Nanobody substitutions against a bacterial 3-beta hydroxysteroid dehydrogenase

Target, 3-beta hydroxysteroid dehydrogenase: MAAGRESVETDPADTGSLAHFRIPGERACLSFAEHGVRASVVRLAPTVHGPGDIGFVPMMVQAARTAGFSGYVGDGVNRWPAVHRADAAVLFRLALEHAPTGSALHGVAENLTLKSIAEKIAEKLALPVRSLGPEEAVAHFGSPFFATAYATDAPASGRLTRDLLDWSPRHPTLLQDLDEGDYFDAPTGATADRWA

Starting nanobody (both chains numbered sequentially, with no antibody scheme): QVQLVQSGGGLVQAGGSLRLSCAASVRVDSFNTTGWYRQAPGKQRELVADISRGGRLNYADSGKGRFTISRDNAKNTVYLQMNRLKPEDTAVYYCHAIIFLVDWVIAWGQGTQVTVSS

Predicted starting complex, target first:
């Protein structure tokens, strides 16, 4: 399946690839006024990873444990942006120190295919990998919303942000975090307590 | 819209005190982070103090022990109490807030001049 282009910082916020991950009920204020407001926006990757992550990747890990296989949707070539949370924290500091008012910034260090993420999870759990159809994805990921999210090709570039702020992500990649981080330390009880 | 309106500031002699205020157009308890930066002429903007949603306080070394940040949720206002002011504290002070709406937004106040005479 041919992938779309990476969204860039100059793309409209409501049409960029990162918009696909907004949770229902959070779509208010998509057009908060830039007029008369001294503001900048930071669009973070849907995958902000690192110690204590409770987002989309831990959910893939849990789905894999429950099902006995690590799933991805279709051919799995759909891409997800990722950024380490410590690199994201540096980005916010640099934005506070240096970003011009009105800037749109992308907190994105890399893009990965969902298949590569699912394969790493399978390796770490000693489980097989499986391609899922749309109905299987709803069952596997627990809802149509998450099935759609995990099927979405949403590549995004952080290059303009890196150039503007001299921001240089230097913390582990997502796959390194899956190899070396705490993603597989927590039993199901810890998942129940993962919200902040 | 997230708007931050500052008040306070002005001219004060060394050793004096000032309280800066930053009134928000949205609930201040919804901010992930809010606080102050300052910028002296010819220098980069630098952190003074901030406060997290959970109430954790962070102070830059330059004002630690002299400055106190607080927020009043009922008044939707964040305060910076500055005591024992020094000429080196002379700067334009900017309040800021970081809030998640649809995306992360960094918003700034208009700036307030603080001048400390020797």
């Amino acid at each position: 399946m041919a992938a779309g282009r990476e969204s860039v910082e100059t793309d409209p916020a409501d049409t960029g690839s990162l918009a696909h991950f907004r949770i229902p009920g959070e779509r208010a204020c998509l057009s908060f006024a830039e007029h008369g407001v001294r503001a900048s926006v930071v669009r973070l990757a849907p995958t902000v990873h690192g110690p204590g992550d409770i987002g989309f990747v831990p959910m893939m890990v849990q789905a894999a444990r429950t099902a006995g296989f690590s799933g991805y949707v279709g051919d799995g070539v759909n891409r997800w942006p990722a950024v380490h949370r410590a690199d994201a924290a540096v980005l916010f500091r640099l934005a506070l120190e240096h970003a011009p008012t009105g800037s749109a910034l992308h907190g994105v260090a890399e893009n990965l295919t969902l298949k590569s993420i699912a394969e790493k999870i399978a390796e770490k759990l000693a489980l097989p990998v499986r391609s899922l159809g749309p109905e299987e994805a709803v069952a596997h990921f627990g809802s149509p919303f998450f099935a759609t999210a995990y099927a979405t090709d949403a590549p995004a570039s952080g290059r303009l942000t890196r150039d503007l702020l001299d921001w240089s992500p230097r913390h582990p990649t997502l796959l390194q975090d899956l190899d070396e981080g705490d993603y597989f330390d927590a039993p199901t009880g810890a998942t129940a307590d993962r919200w902040a | 819209q997230v708007q931050l309106v500052q008040s306070g500031g002005g001219l004060v002699q060394a050793g004096g005190s000032l309280r800066l205020s930053c009134a928000a157009s949205v609930r201040v308890d919804s901010f992930n982070t809010t606080g102050w930066y300052r910028q002296a002429p010819g220098k980069q903007r630098e952190l003074v103090a901030d406060i997290s949603r959970g109430g954790r306080l962070n102070y830059a070394d330059s004002g630690k022990g002299r400055f106190t940040i607080s927020r009043d949720n009922a008044k939707n206002t964040v305060y910076l109490q500055m005591n024992r002011l020094k000429p080196e504290d002379t700067a334009v002070y900017y309040c800021h807030a970081i809030i998640f709406l649809v995306d992360w937004v960094i918003a700034w106040g208009q700036g307030t001049q603080v001048t400390v005479s020797s």

All structures and effects described here were predicted, and none came from a binding measurement.

Mutant 1. I106L left predicted affinity about the same. In the binder's CDR3, Ile106 made a backbone hydrogen bond with target Ser40 and rested against Phe92, Ala95 and Leu96. Leucine kept all of this and added target Val42. This hydrophobic patch seemed to accept either isomer, and the starting sequence remained the working design.

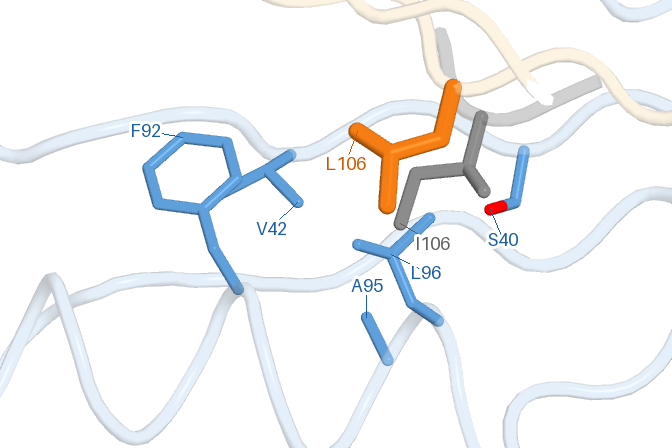
I106L beside target Ser40, Val42, Phe92, Ala95 and Leu96, with the old side chain gray, the new one orange and target residues blue. Only one of the repeated predictions is pictured each time, with dashes for its possible hydrogen bonds; the text goes by what most predictions agree on, which may be fewer bonds.

Mutant 2. I98F made the nanobody far less likely to bind, by the model. Ile98, also in CDR3, had lain against target Phe92 and Leu96, and the mutant could not be placed reliably. Phenylalanine is hydrophobic too, so its larger, rigid ring was the probable difficulty. Ile98 stayed.

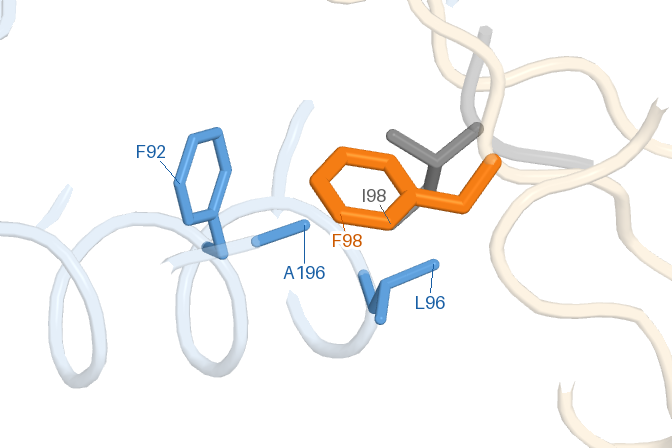
I98F with target Phe92, Leu96 and Ala196.

Mutant 3. With I106W, predicted affinity fell sharply, and no dependable binding mode emerged. The site formed by target Phe92, Ala95 and Leu96 had taken isoleucine or leucine, but an indole probably needed more room than it offered. Ile106 was retained.

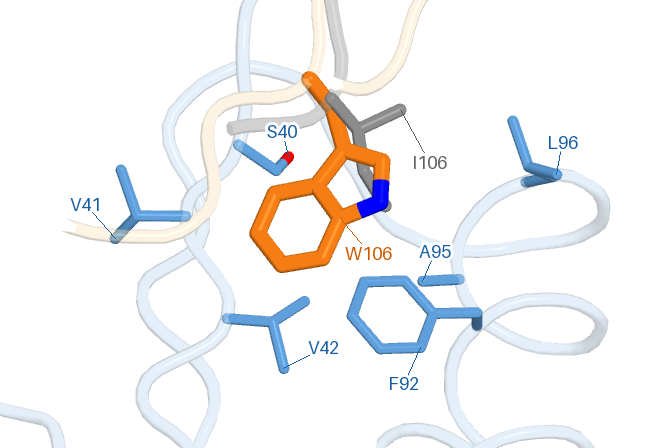
I106W laid onto the earlier pose, near target Ser40, Val42, Phe92 and Leu96.

Mutant 4. F31L+N32D was much less likely to bind, by the model, and was dropped. Neither CDR1 residue had touched the target consistently, and the mutant's placement was uncertain, so the contacts did not explain the loss. Neither substitution could be singled out.

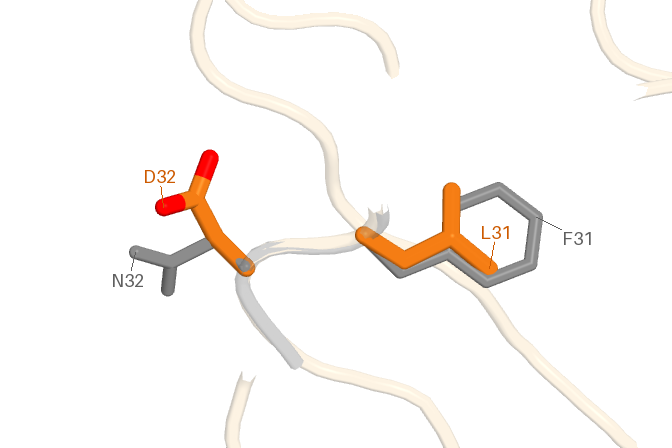
F31L+N32D laid onto the earlier pose, with no target residue near enough to draw.

Mutant 5. D103Y raised predicted affinity. In CDR3, Asp103 had formed a salt bridge with target Arg22 and touched Arg43. Tyrosine gave up the salt bridge but hydrogen-bonded to the backbone of target Ala13 and Ala19 and settled against Ala13, Leu30, Val41 and Arg43. Elsewhere, binder Leu4 gained a backbone hydrogen bond to target Arg38, and binder Val105 lost contact with target Phe32. A ring with a polar tip apparently suited this largely nonpolar site better than a charge did. This became the working design.

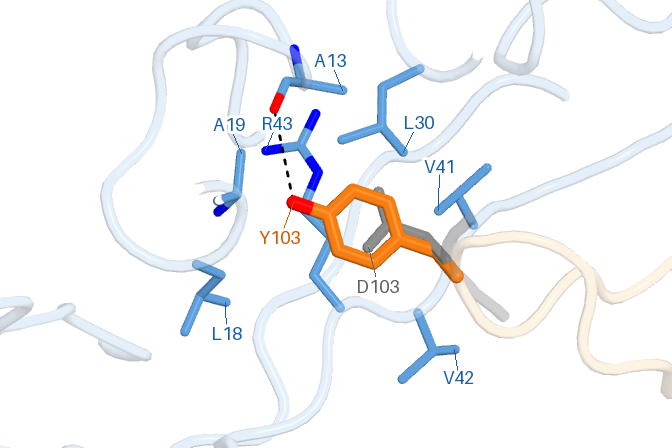
D103Y among target Ala13, Ala19, Leu30, Val41 and Arg43.

Mutant 6. Predicted affinity fell with Y103W. The nanobody took a different pose, with Trp103 against target Arg43, Ala45, Pro81 and Ala156 and without the bonds to Ala13 and Ala19. Tryptophan is bulkier and has no hydroxyl, and either difference may have displaced it. Tyr103 was kept.

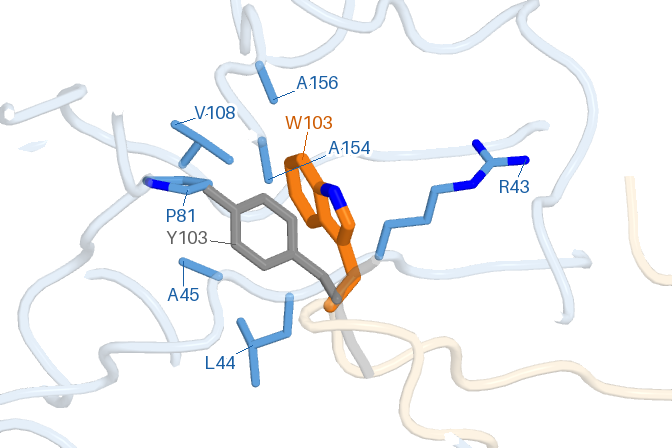
Y103W, with the old binder laid onto the new pose, near target Arg43, Ala45, Pro81 and Ala156.

Mutant 7. V105W produced no clear change in predicted affinity. Val105 in CDR3 had only grazed target Ala39 and Ser40, whereas tryptophan lay against both and also Ala33 and Val41. However, binder framework residues Leu4 and Gly109 lost their backbone hydrogen bonds to target Arg38, which may have offset the added contact. The working design was unchanged.

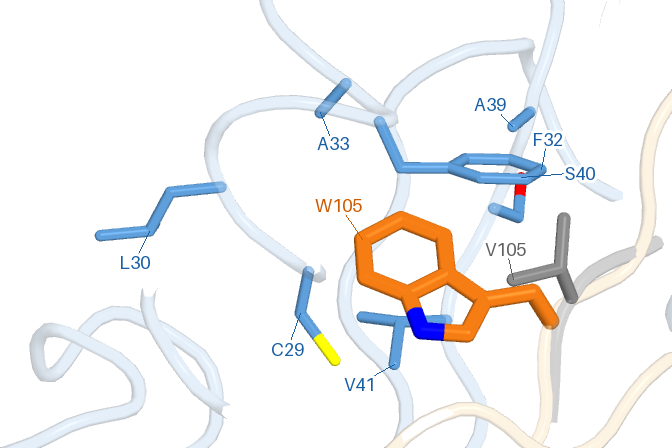
V105W beside target Ala33, Ala39, Ser40 and Val41.

Mutant 8. A107V was more likely to bind, by the model, and was carried forward. At the end of CDR3, alanine had brushed target Arg38 and Ala39, and valine added only a light touch on Val37. More changed in the binder's framework: Val2 gained a backbone hydrogen bond with target Val37, Gln3 touched that same residue, and Gln44 hydrogen-bonded to target His98. Valine favors extended backbone, so it may have helped by steadying this stretch of the binder.

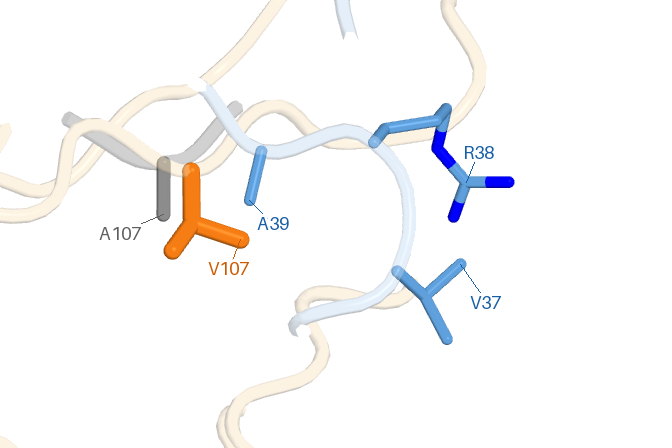
A107V next to target Val37, Arg38 and Ala39.

Mutant 9. I106T+V107T brought a large fall in predicted affinity, with no trustworthy pose, and was set aside. Binder Ile106 had covered target Ala95 and Leu96, while Val107 had skimmed Val37, Arg38 and Ala39. Threonine retained the branching but put a hydroxyl at each position. Lost hydrophobic contact at 106 was a plausible cause, though the substitutions were not separated.

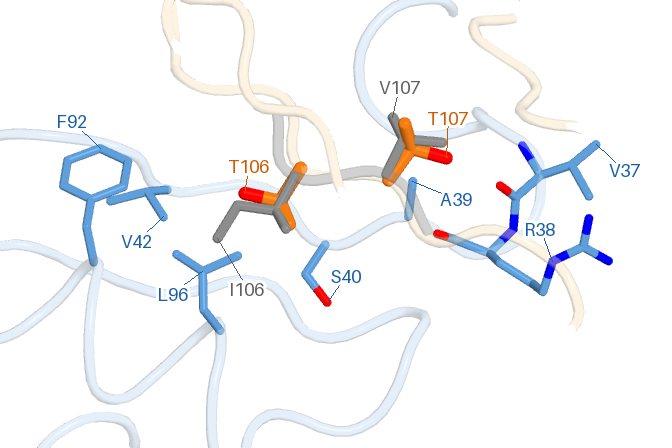
I106T+V107T laid onto the earlier pose, near target Val37, Arg38, Ala39, Ser40, Phe92 and Leu96.

Mutant 10. Predicted affinity rose with V102A+V105W, which became the working design. In CDR3, Val102 had contacted target Arg22, Glu26, Cys29 and Leu30. Alanine kept Glu26 and Leu30 and made a backbone hydrogen bond to Arg22, which binder Tyr103 now touched as well. Trp105 spread over target Ala33, Glu34, Ala39, Ser40 and Val41, where valine had made only glancing contact. Binder Val2, Gln3 and Leu4 lost their interactions with target Val37 and Arg38. V105W alone had been neutral in an earlier background and V102A was never tried alone, so the gain could have come from the alanine or from the combination.

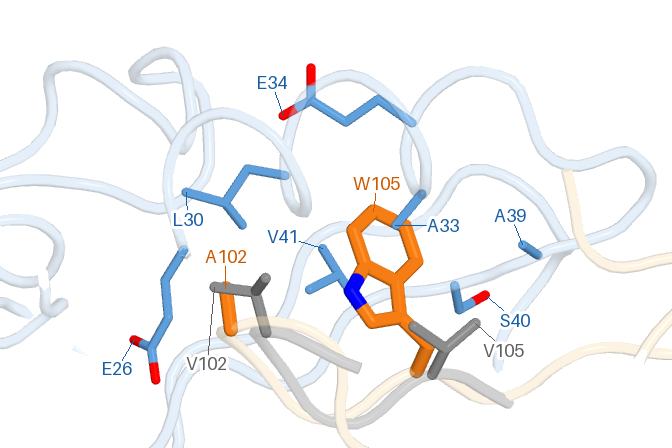
V102A+V105W with target Glu26, Leu30, Ala33, Glu34, Ala39, Ser40 and Val41.

Mutant 11. A102T left the nanobody less likely to bind, by the model. Threonine touched target Arg22 but lost the backbone hydrogen bond to it and the contacts with Glu26 and Leu30, although binder Trp105 picked up target Phe32. Valine had also lacked that bond, suggesting that a branched side chain hindered it. Ala102 stayed.

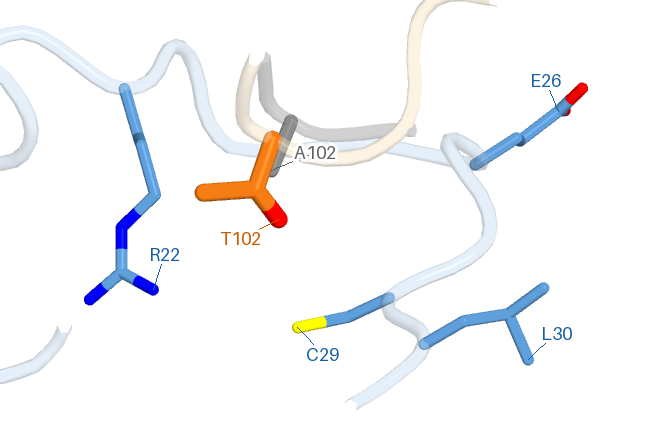
A102T near target Arg22, Glu26, Cys29 and Leu30.

Mutant 12. W104L lowered predicted affinity steeply and was not kept. Trp104 in CDR3 had paired its backbone with target Val42 and laid its side chain against Val42, Leu44 and Phe92. Leucine preserved all but the Leu44 contact. Binder Tyr37 also lost target Glu97, and binder Trp105 lost target Ser40. The broad indole seemed necessary to fill this hydrophobic site and seat the surrounding interface.

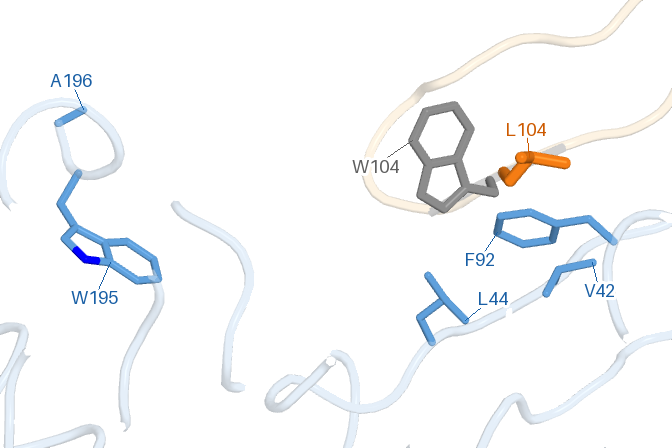
W104L against target Val42, Leu44 and Phe92.

Mutant 13. Y103F+W104Y was far less likely to bind, by the model, and gave no credible pose. It removed the hydroxyl with which binder Tyr103 presumably bonded to target Ala13 and Ala19, and put a smaller, hydroxyl-bearing ring in the site at target Val42, Leu44 and Phe92. Either could have done harm, and neither was adopted.

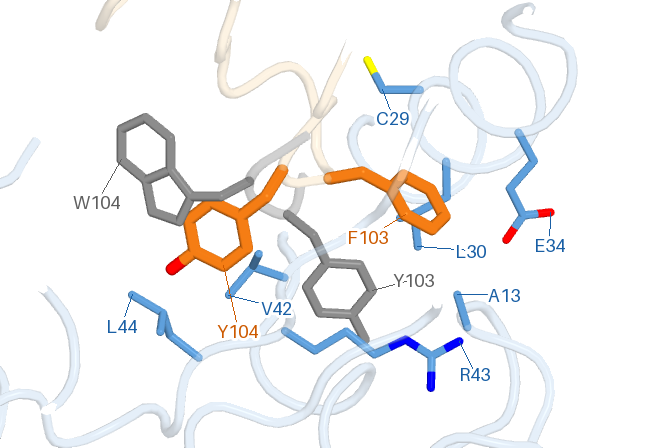
Y103F+W104Y laid onto the earlier pose, near target Ala13, Leu30, Val42, Arg43 and Leu44.

Mutant 14. With Y103F alone, predicted affinity fell. The pose changed, and Phe103 lay against target Arg43, Leu44, Pro81, Val108, Ala154 and Ala156, without the bonds to Ala13 and Ala19. Tryptophan had moved to much the same place, which pointed to the tyrosine hydroxyl as the anchor. The fall was smaller than in mutant 13, implying that W104Y had added to the damage there. Tyr103 remained.

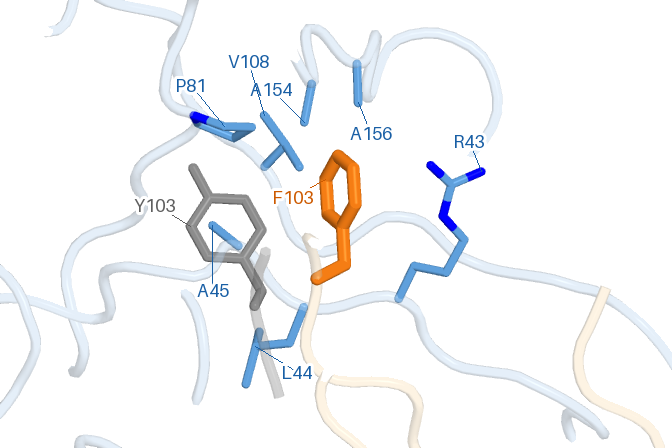
Y103F, with the old binder laid onto the new pose, near target Arg43, Leu44, Pro81, Val108, Ala154 and Ala156.

Mutant 15. N32D caused a large drop in predicted affinity and was discarded. In the working design, CDR1 Asn32 now touched Ala196, the last residue of the target chain, and hydrogen-bonded to its backbone. Aspartate made no lasting contact, the pose shifted, and binder Trp105 lost target Ser40. Its side chain cannot donate a hydrogen bond, and its charge may have been repelled by the chain end. It could also have accounted for mutant 4, although Asn32 had shown no stable contact then.

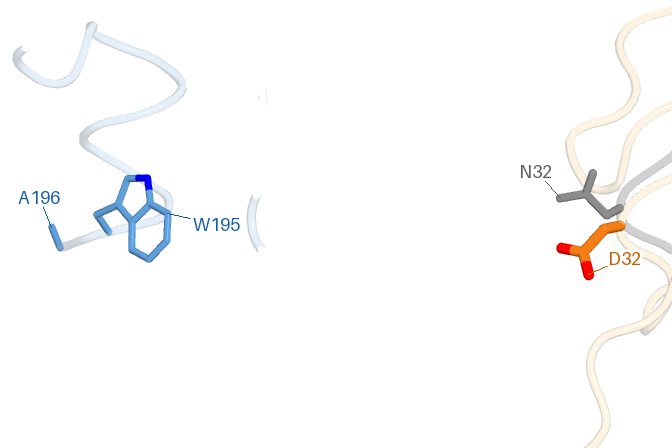
N32D beside target Trp195 and Ala196.

Mutant 16. W104N made binding much less likely, by the model, and left the pose unresolved. A small polar amide was presumably a poor replacement for the indole against target Val42, Leu44 and Phe92. Together with the leucine result, this argued that the site needed both size and hydrophobicity. Trp104 was retained.

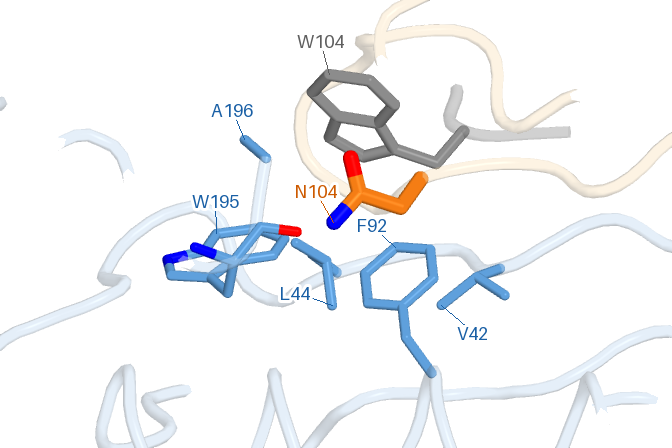
W104N laid onto the earlier pose, near target Val42, Leu44 and Phe92.

Mutant 17. After V107I, predicted affinity was essentially level. Valine had lightly touched target Arg38 and Ala39. Isoleucine sat more firmly on Ala39, and binder Phe100 gained contact with target Glu26. Either branched hydrophobic residue appeared to serve, and the working design kept Val107.

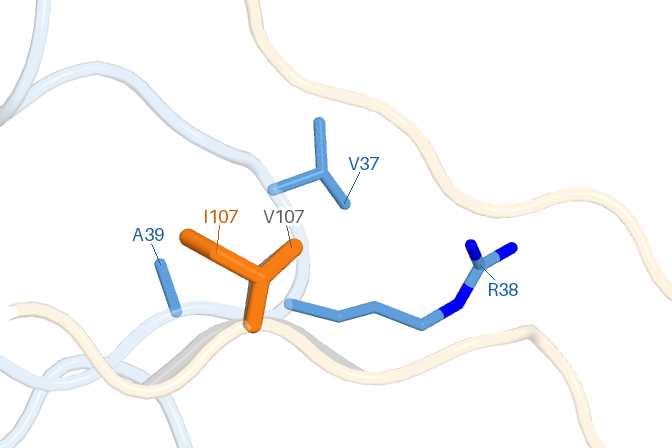
V107I alongside target Val37, Arg38 and Ala39.

The best design overall was mutant 10, which carried V102A+D103Y+V105W+A107V. It had a confidently modelled interface and was far more likely to bind than the starting nanobody, by the model.

Final nanobody: QVQLVQSGGGLVQAGGSLRLSCAASVRVDSFNTTGWYRQAPGKQRELVADISRGGRLNYADSGKGRFTISRDNAKNTVYLQMNRLKPEDTAVYYCHAIIFLAYWWIVWGQGTQVTVSS

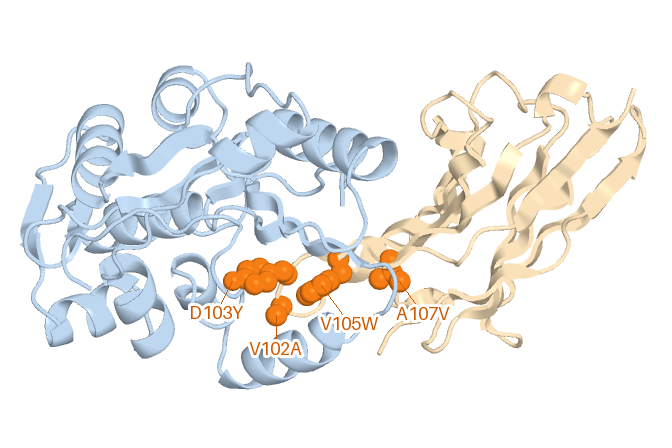
The final complex, with the target pale blue, the binder pale orange and the side chains that differ from the start as orange spheres.

The predictions favored an extended CDR3 running along the target's strand, with the backbones of binder Trp104, Ile106 and Trp108 paired to target Val42, Ser40 and Arg38. Beside it, target Phe92, Ala95 and Leu96 suited medium aliphatic side chains: isoleucine at binder position 98, and isoleucine or leucine at 106. Binder Tyr37, Gln44, Arg45 and His96, never varied, held the stretch from target Leu96 to Ala99.

The model also preferred tryptophan at binder position 104 to span target Val42, Leu44 and Phe92, tyrosine at 103 to reach the backbone of target Ala13 and Ala19, and asparagine at 32 by target Ala196. Alanine at 102 did well together with tryptophan at 105, and valine or isoleucine suited 107. The predictions weighed against bulky aromatics at 98 or 106, smaller residues at 104, loss of the hydroxyl at 103, threonine at 102 or at 106 and 107 together, and aspartate at 32.